Side-chain substitutions in a minibinder against a bacterial thioesterase domain-containing protein

Target sequence: MSPLDMLKKINAMAEFNNWCGIEVTVAEPGFVEIQMPWRPEVGQYSGFLHAGLIGTLIDTACGFAAGTVAGPNLLAANFSVNCLRPAVGQKFIARARVVKPGKAQVFTSCDLFAVDAEGEKLVANGQTLLTVVQAA

Starting binder sequence: GYYVDKFEEAVKEATSKDEVIEKGKGIAEMMKEENPDTVSEEDYQDLLQKIEEEKAAAKSIEIAILFVAIIIAVLEEKINQ

Computed backbone of the complex, before any changes:
Amino acid sequence: MSPLDMLKKINAMAEFNNWCGIEVTVAEPGFVEIQMPWRPEVGQYSGFLHAGLIGTLIDTACGFAAGTVAGPNLLAANFSVNCLRPAVGQKFIARARVVKPGKAQVFTSCDLFAVDAEGEKLVANGQTLLTVVQAA
Amino acid sequence: GYYVDKFEEAVKEATSKDEVIEKGKGIAEMMKEENPDTVSEEDYQDLLQKIEEEKAAAKSIEIAILFVAIIIAVLEEKINQ
């Protein structure tokens, strides 16, 4: 079972991720890519991706990236989001990397892209600090 | 990877979480024995502890298998560096 297969299984266990339509597309040690298709249910009232879903994508991708180097028992201590452009596209791609692995904490960053007929545009970025916790 | 595949084969017929945990610890021992220069005693004891914690935490045999496989995979990547 590959790291990608493991993260696909973890992702499928989360009913919220399934509702969002989140798919894991790349998984390597310290790097994860996820995607989510646009649909009206994830939009805010002006037709942009809801800022909450922007946060969801960044947090999810970062947590998965941290999991590839620190295991499955992680909790986000905080995360930050910078909304850089209106998030408009047919799908969204989050690319997360481990910035610093650690015994107790893992620092990650993520770039979020909106994809349309013209290509990919960076629409948000963020950082997540994860703590390594005992299995609950 | 090789150790994850060994683990998956070992738990193919598992009927309890306790069996999954015991098989996982067996793979951990194999990793230490076969890779003495890259798997320290600290790495080995940390792996054993993380696997044991899933005995109480995992809600099903299937979840135990998945989480132990992930725990093994993390150390296996360190071995393969």

The target is a bacterial thioesterase domain-containing protein, possibly a single domain of it, and the binder is a helical miniprotein of 81 residues. The binder's fourth helix lies across a largely nonpolar target surface that includes Met6, Ile10, Met13, Val69, Gly71 and Pro72. Its third helix meets target Asn73, Lys103 and the tail from Gln134 to Ala136, while its first helix reaches target Met1 and Met6.

All structures and binding outcomes here are computational predictions, not assay results. Each trial alters the template, meaning the best design so far, and is compared with it.

Trial 1 makes the substitution Ile70Met, which is predicted to enhance affinity greatly. In the binder's fourth helix, Ile70 rests against target Met6, Ile10, Gly71 and Pro72. Methionine keeps these contacts and also reaches target Gly67, suggesting that a longer, flexible, unbranched side chain fills this nonpolar space better. The variant becomes the template.

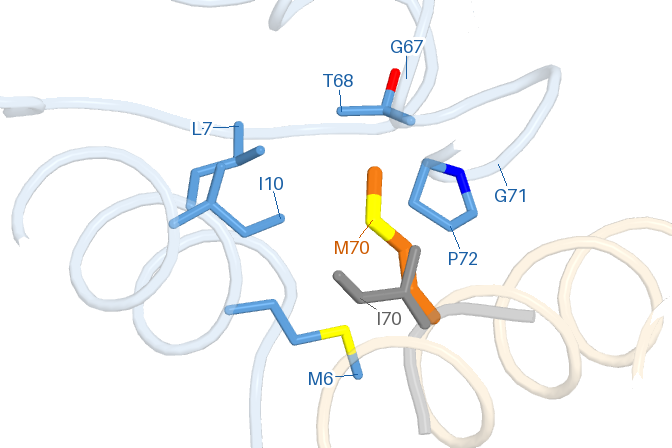
Ile70Met, with the old side chain in gray, the new one in orange, and target residues including Met6, Ile10, Gly67 and Pro72 in blue. These views use one predicted model apiece and draw its polar contacts as dashes; a bond that most other predictions lack is treated as absent in the text.

Once Asp5Ile is introduced in trial 2, the binder is expected to hold the target much more loosely. Asp5, in the binder's first helix, only grazes target Met1. Isoleucine finds no lasting partner, and binder Val74 loses its contact with target Ala70. These small changes do not readily explain so large a loss, and the template keeps Asp5.

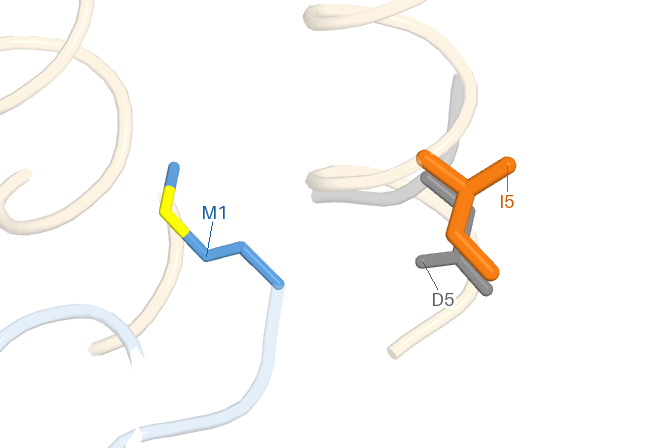
Asp5Ile beside target Met1.

In trial 3, computed affinity following Leu66Pro turns out far lower. Binder Leu66 lies against target Met1, Met6, Lys9 and Ile10, whereas proline meets Ile10 and Met13. Proline also lacks the backbone NH needed for helical hydrogen bonding and probably strains the fourth helix. New contacts from binder Val4 and Asp5 to target Met1 do not compensate, so leucine stays.

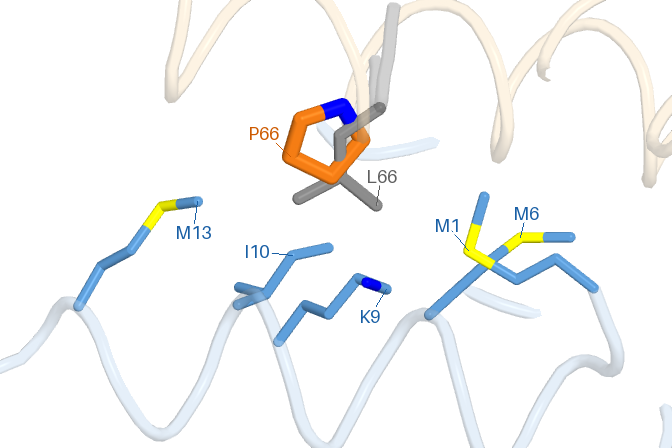
Leu66Pro with target Met1, Met6, Lys9, Ile10 and Met13.

Trial 4 tests Ala57Ile, which is modelled as unfavorable for binding. Ala57, in the binder's third helix, sits against target Ala135 and Ala136. Isoleucine trades Ala136 for target Asn73, and binder Glu53 still touches Ala135 but loses its hydrogen bond to that backbone. The branched side chain may nudge the target's tail out of place. Alanine is retained.

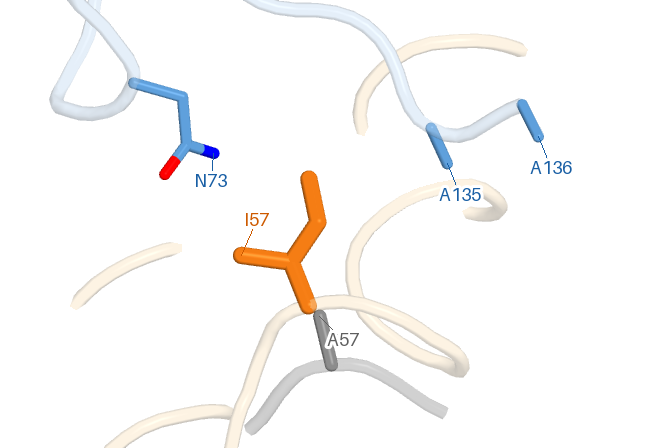
Ala57Ile with target Asn73, Ala135 and Ala136.

Relative to the template, Met70His in trial 5 makes the predicted interaction much weaker. The variant cannot be placed reliably on the target, so its contacts are unknown. A rigid, polar ring is plausibly a poor substitute for methionine among target Met6, Ile10 and Pro72. The template is unchanged.

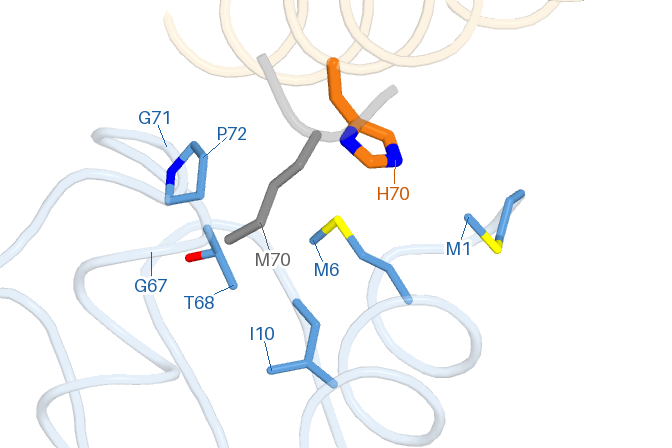
Met70His with target residues including Met6, Ile10, Gly67 and Pro72.

Trial 6 combines Glu54Lys/Leu66Trp, a pair predicted to reduce affinity sharply. In the template, binder Glu54 hydrogen-bonds to target Asn73, and binder Leu66 fits against the target helix bearing Met6, Lys9 and Ile10. No dependable bound arrangement emerges for the variant. The reversed charge, the bulky indole or both could be responsible, and neither substitution is kept.

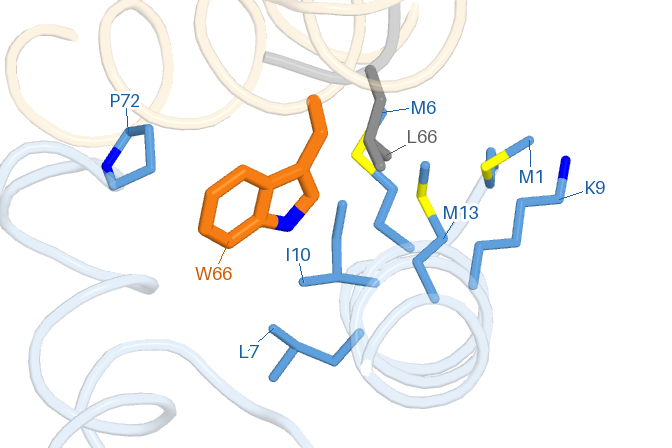
Leu66Trp with target residues including Met6, Lys9, Ile10 and Met13.

With Ala73Val in place in trial 7, the modelled binder grips the target far more loosely. Ala73, in the binder's fourth helix, touches target Met6, but valine meets target Pro3 instead. Binder Val4 also loses Met6, and binder Glu8 loses its hydrogen bond to target Met1, although other contacts form nearby. There seems to be too little room for valine without rearrangement, and alanine stays.

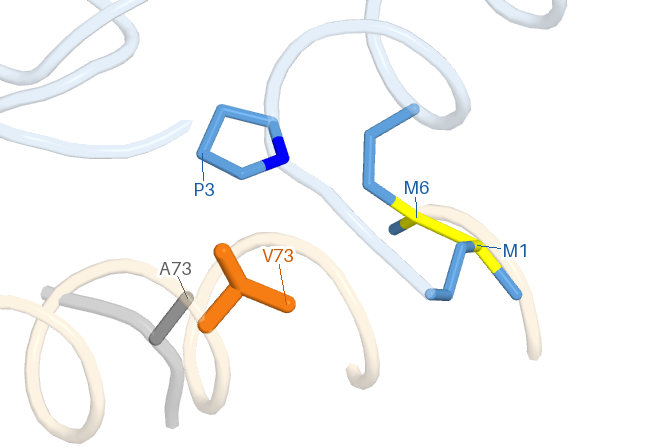
Ala73Val with target Met1, Pro3 and Met6.

In trial 8, predicted affinity after Glu53Ala/Met70Leu is much lower. Binder Glu53 contacts target Gln134 and hydrogen-bonds to the Ala135 backbone, while alanine merely touches Ala135. Leucine at binder position 70 keeps target Met6, Gly71 and Pro72 but misses Ile10 and Gly67. Binder Ala57 also leaves the target's tail. Both substitutions remove contacts, so the loss cannot be assigned to either, and both are set aside.

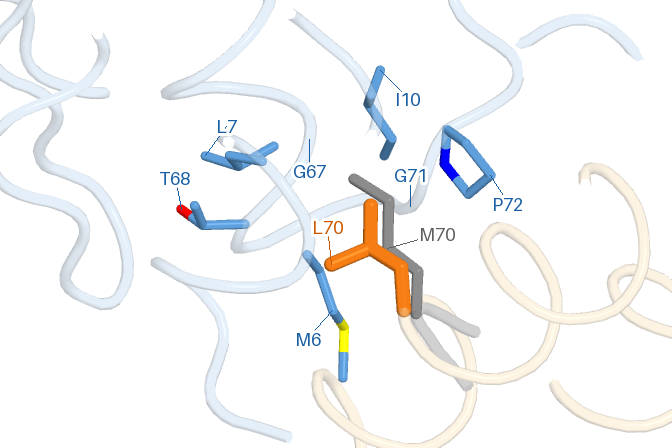
Met70Leu with target residues including Met6, Ile10, Gly67 and Pro72.

Trial 9 takes Glu54Lys alone, and the computed effect is strongly unfavorable. The variant's position on the target is uncertain. Glutamate in the binder's third helix can accept a hydrogen bond from target Asn73, and a lysine side chain cannot, which may explain why this substitution is damaging even without Leu66Trp. The template keeps Glu54.

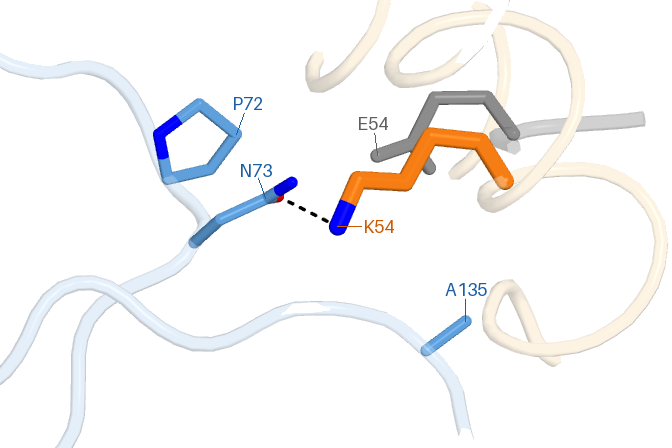
Glu54Lys with target Pro72, Asn73 and Ala135.

Compared with the template, Glu53Asn in trial 10 weakens the predicted interaction. Asparagine touches target Ala135 but lacks glutamate's backbone hydrogen bond and its contact with target Gln134. Binder Ala57 parts from the target's tail, and binder Val74 from target Ala70. Polarity alone appears insufficient without glutamate's reach or charge, so glutamate remains.

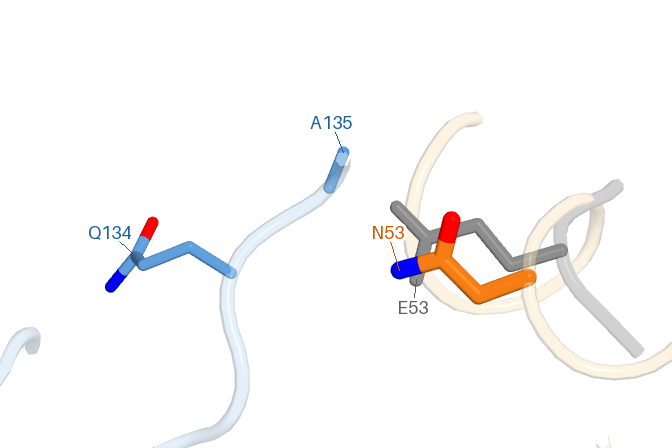
Glu53Asn with target Gln134 and Ala135.

For Glu53Lys in trial 11, the prediction is a large reduction in affinity. Lysine lies along target Asn73, Val133 and Ala135 and hydrogen-bonds to the backbone of Val133 instead of Ala135. Again binder Ala57 loses the tail and binder Val74 loses target Ala70. The new contacts apparently come at the cost of a better arrangement, and the substitution is dropped.

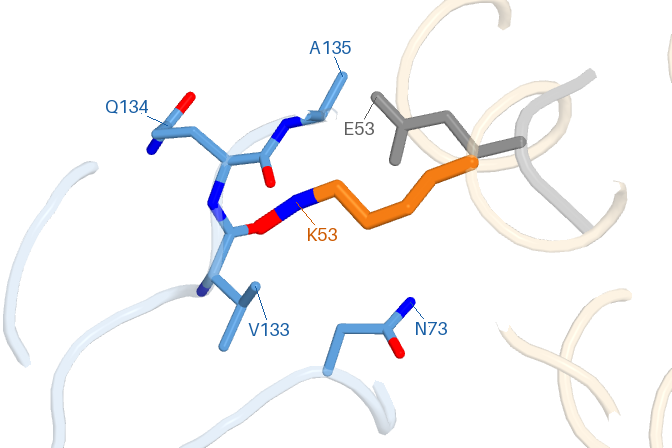
Glu53Lys with target Asn73, Val133, Gln134 and Ala135.

Once Val74Met is made in trial 12, binding is expected to be far looser. From the binder's fourth helix, methionine touches target Val69 and Ala70, just as valine does. Farther away, binder Glu53 loses its hydrogen bond to target Ala135, and binder Ala57 loses target Ala136. The extra length gains no partner and may disturb how the binder sits. Valine stays.

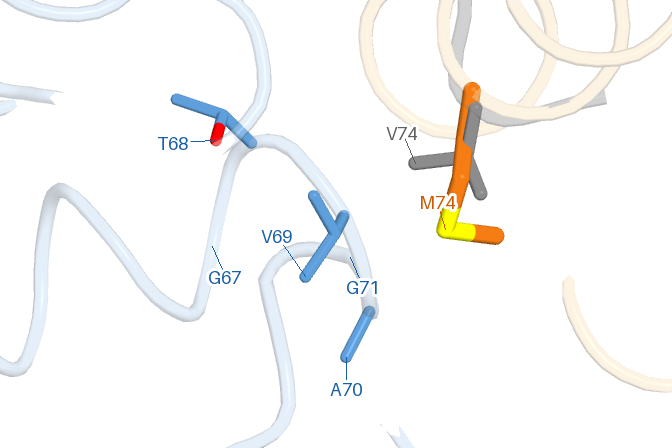
Val74Met with the target stretch from Gly67 to Gly71.

In trial 13, modelled affinity following Ile71Phe comes out much lower. Ile71, in the binder's fourth helix, leans on target Pro72. The phenylalanine variant yields no trustworthy complex, so contacts cannot explain the result. The template is unchanged.

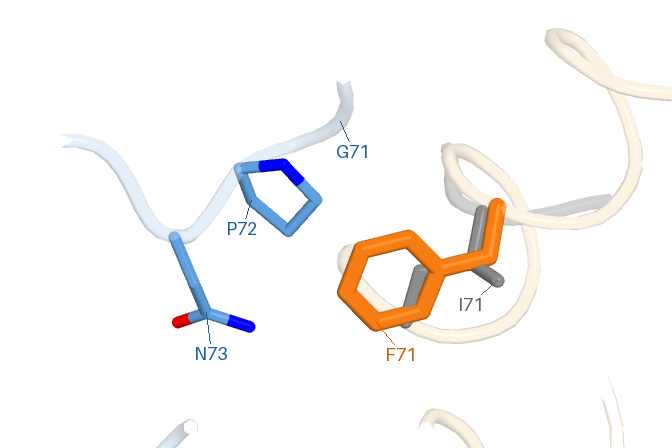
Ile71Phe, superimposed on the template's pose, with target Gly71, Pro72 and Asn73.

Trial 14 introduces Glu42Arg, which is predicted to be highly unfavorable. Glu42, in the binder's third helix, forms a salt bridge with target Lys103. Arginine puts a positive charge beside that lysine, probably turning attraction into repulsion, and binder Val74 also loses target Ala70. Glutamate is retained.

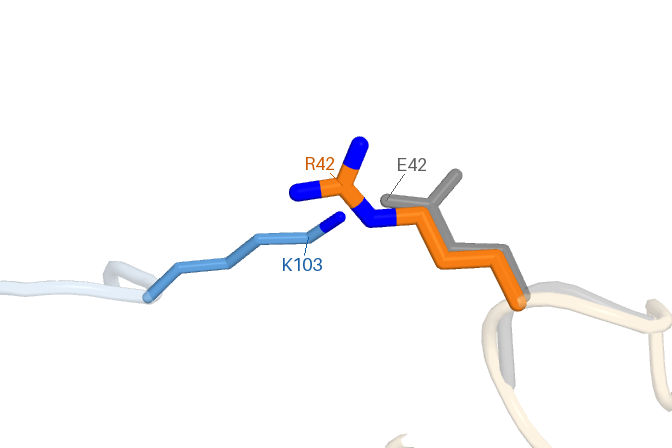
Glu42Arg beside target Lys103.

Relative to the template, Ile71Tyr in trial 15 makes the computed interaction stronger. Tyrosine keeps isoleucine's contact with target Pro72, adds target Gly71 and hydrogen-bonds to target Asn73, although binder Met70 gives up target Gly67 and Gly71. Phenylalanine has the same ring and fares far worse, so the hydroxyl is the likely source of the gain. This variant, carrying Met70 and Tyr71, becomes the template.

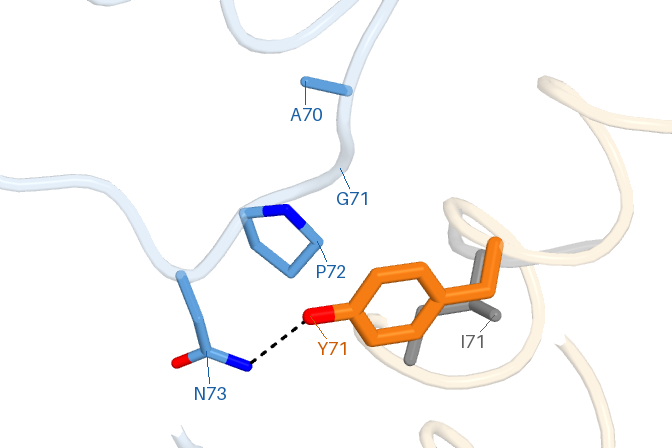
Ile71Tyr with target Ala70, Gly71, Pro72 and Asn73.

Trial 16 pairs Glu53Asn/Ala57Tyr, and the prediction is reduced affinity. Binder Asn53 again touches target Ala135 without glutamate's hydrogen bond. Binder Tyr57 exchanges alanine's contacts with target Ala135 and Ala136 for contact with Val133 and a hydrogen bond to the Gln134 backbone. Glu53Asn is already unfavorable alone, so tyrosine's own effect is unclear. Neither is carried forward.

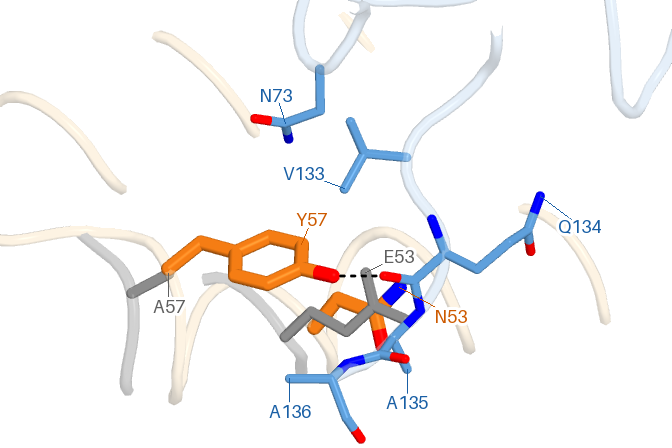
Glu53Asn/Ala57Tyr with target Asn73 and Val133 through Ala136.

With Leu66Phe in trial 17, the binder is predicted to hold the target much more loosely. Binder Leu66 fits against target Met6, Lys9 and Ile10 in the current template, but the variant's binding mode is unresolved. Together with the proline result, this suggests a need for leucine's particular size and shape, beyond nonpolar character alone. Leucine stays.

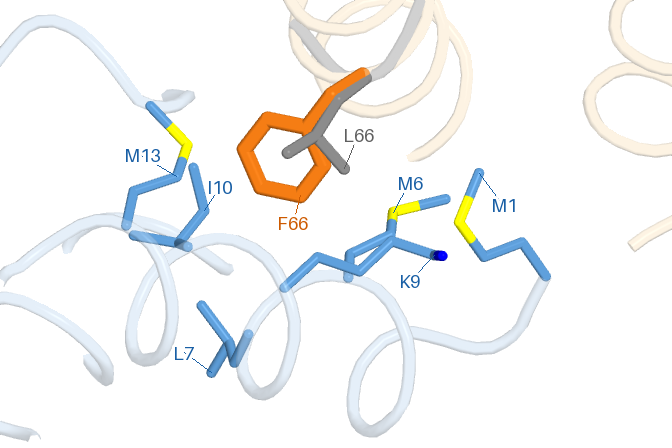
Leu66Phe, superimposed on the template's pose, with target residues including Met6, Lys9 and Ile10.

In trial 18, computed affinity following Gly1Ser/Glu77Tyr turns out higher. At the binder's N terminus, glycine has no stable target partner, while serine just brushes target Met1. In the binder's fourth helix, Tyr77 meets target Pro29, as glutamate does. An aromatic face often suits a proline ring, but neither substitution is tested alone, so the credit cannot be divided. Both enter the template.

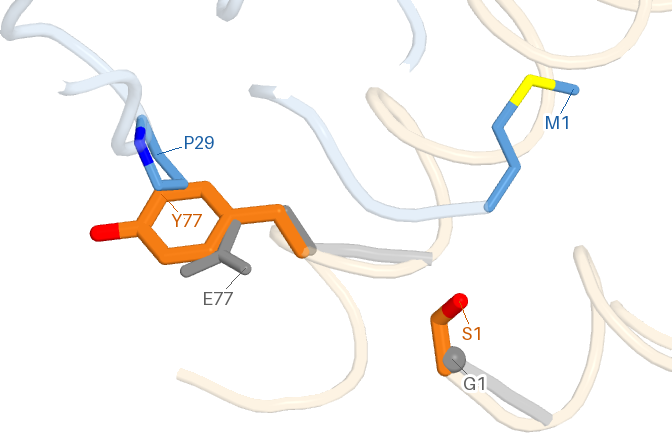
Gly1Ser/Glu77Tyr with target Met1 and Pro29.

Trial 19 tests Glu54Ala, which is modelled as very unfavorable. Alanine loses the hydrogen bond to target Asn73 and only skims target Pro72. The binder shifts: its Lys50 reaches target Val69 and Ala70 and its Ser1 hydrogen-bonds to target Met1, while its Val4 and Glu8 lose target Met6 and Met1, respectively. Since lysine also fares badly at binder position 54, the glutamate probably helps fix the binder's orientation, and it is kept.

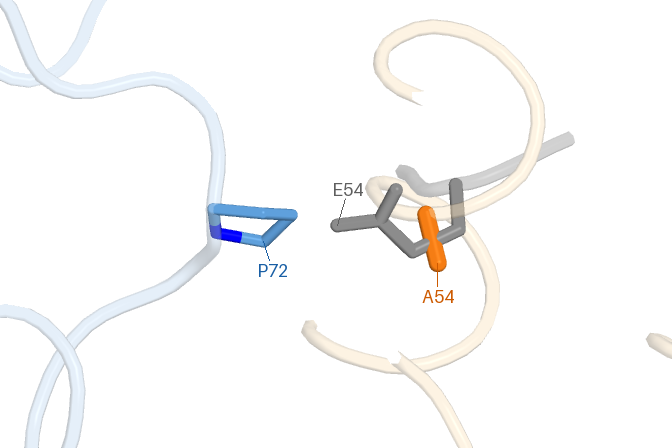
Glu54Ala near target Pro72, with the template superimposed on the variant's pose.

The best design overall carries Gly1Ser/Ile70Met/Ile71Tyr/Glu77Tyr. It is predicted to bind far better than the starting design, and its interface is modelled with confidence.

Best design sequence: SYYVDKFEEAVKEATSKDEVIEKGKGIAEMMKEENPDTVSEEDYQDLLQKIEEEKAAAKSIEIAILFVAMYIAVLEYKINQ

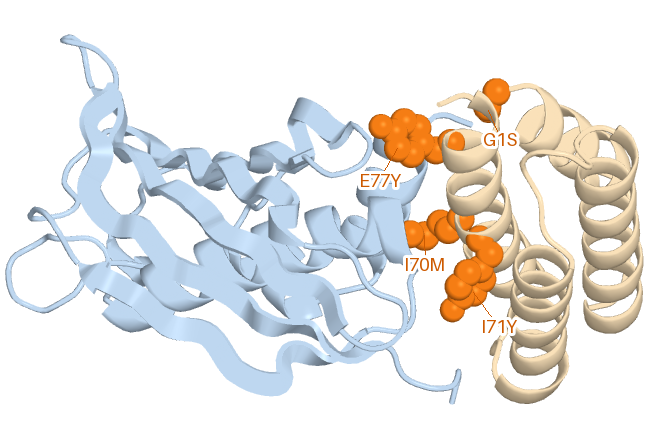
The whole final complex, with the target in pale blue, the binder in pale orange and the side chains that differ from the start as orange spheres.

Against this target, the predictions favor a closely fitted, mostly nonpolar fourth helix. Binder position 70 does best with flexible methionine among target Met6, Ile10 and Pro72, supported by leucine at 66, small alanine at 73 and compact valine at 74. Binder position 71 favors tyrosine, which both covers target Pro72 and hydrogen-bonds to target Asn73. Binder Tyr77, against target Pro29, is favored in combination with Ser1.

Around that core, the predictions favor glutamates on the binder's third helix: Glu42 for target Lys103, Glu53 for target Gln134 and the Ala135 backbone, and Glu54 for target Asn73. They also favor alanine at binder position 57, beside the target's tail, and aspartate over isoleucine at 5. The changes to avoid in the binder are removing or reversing those negative charges, proline or phenylalanine at 66, histidine at 70, phenylalanine at 71, and added bulk at 57, 73 or 74.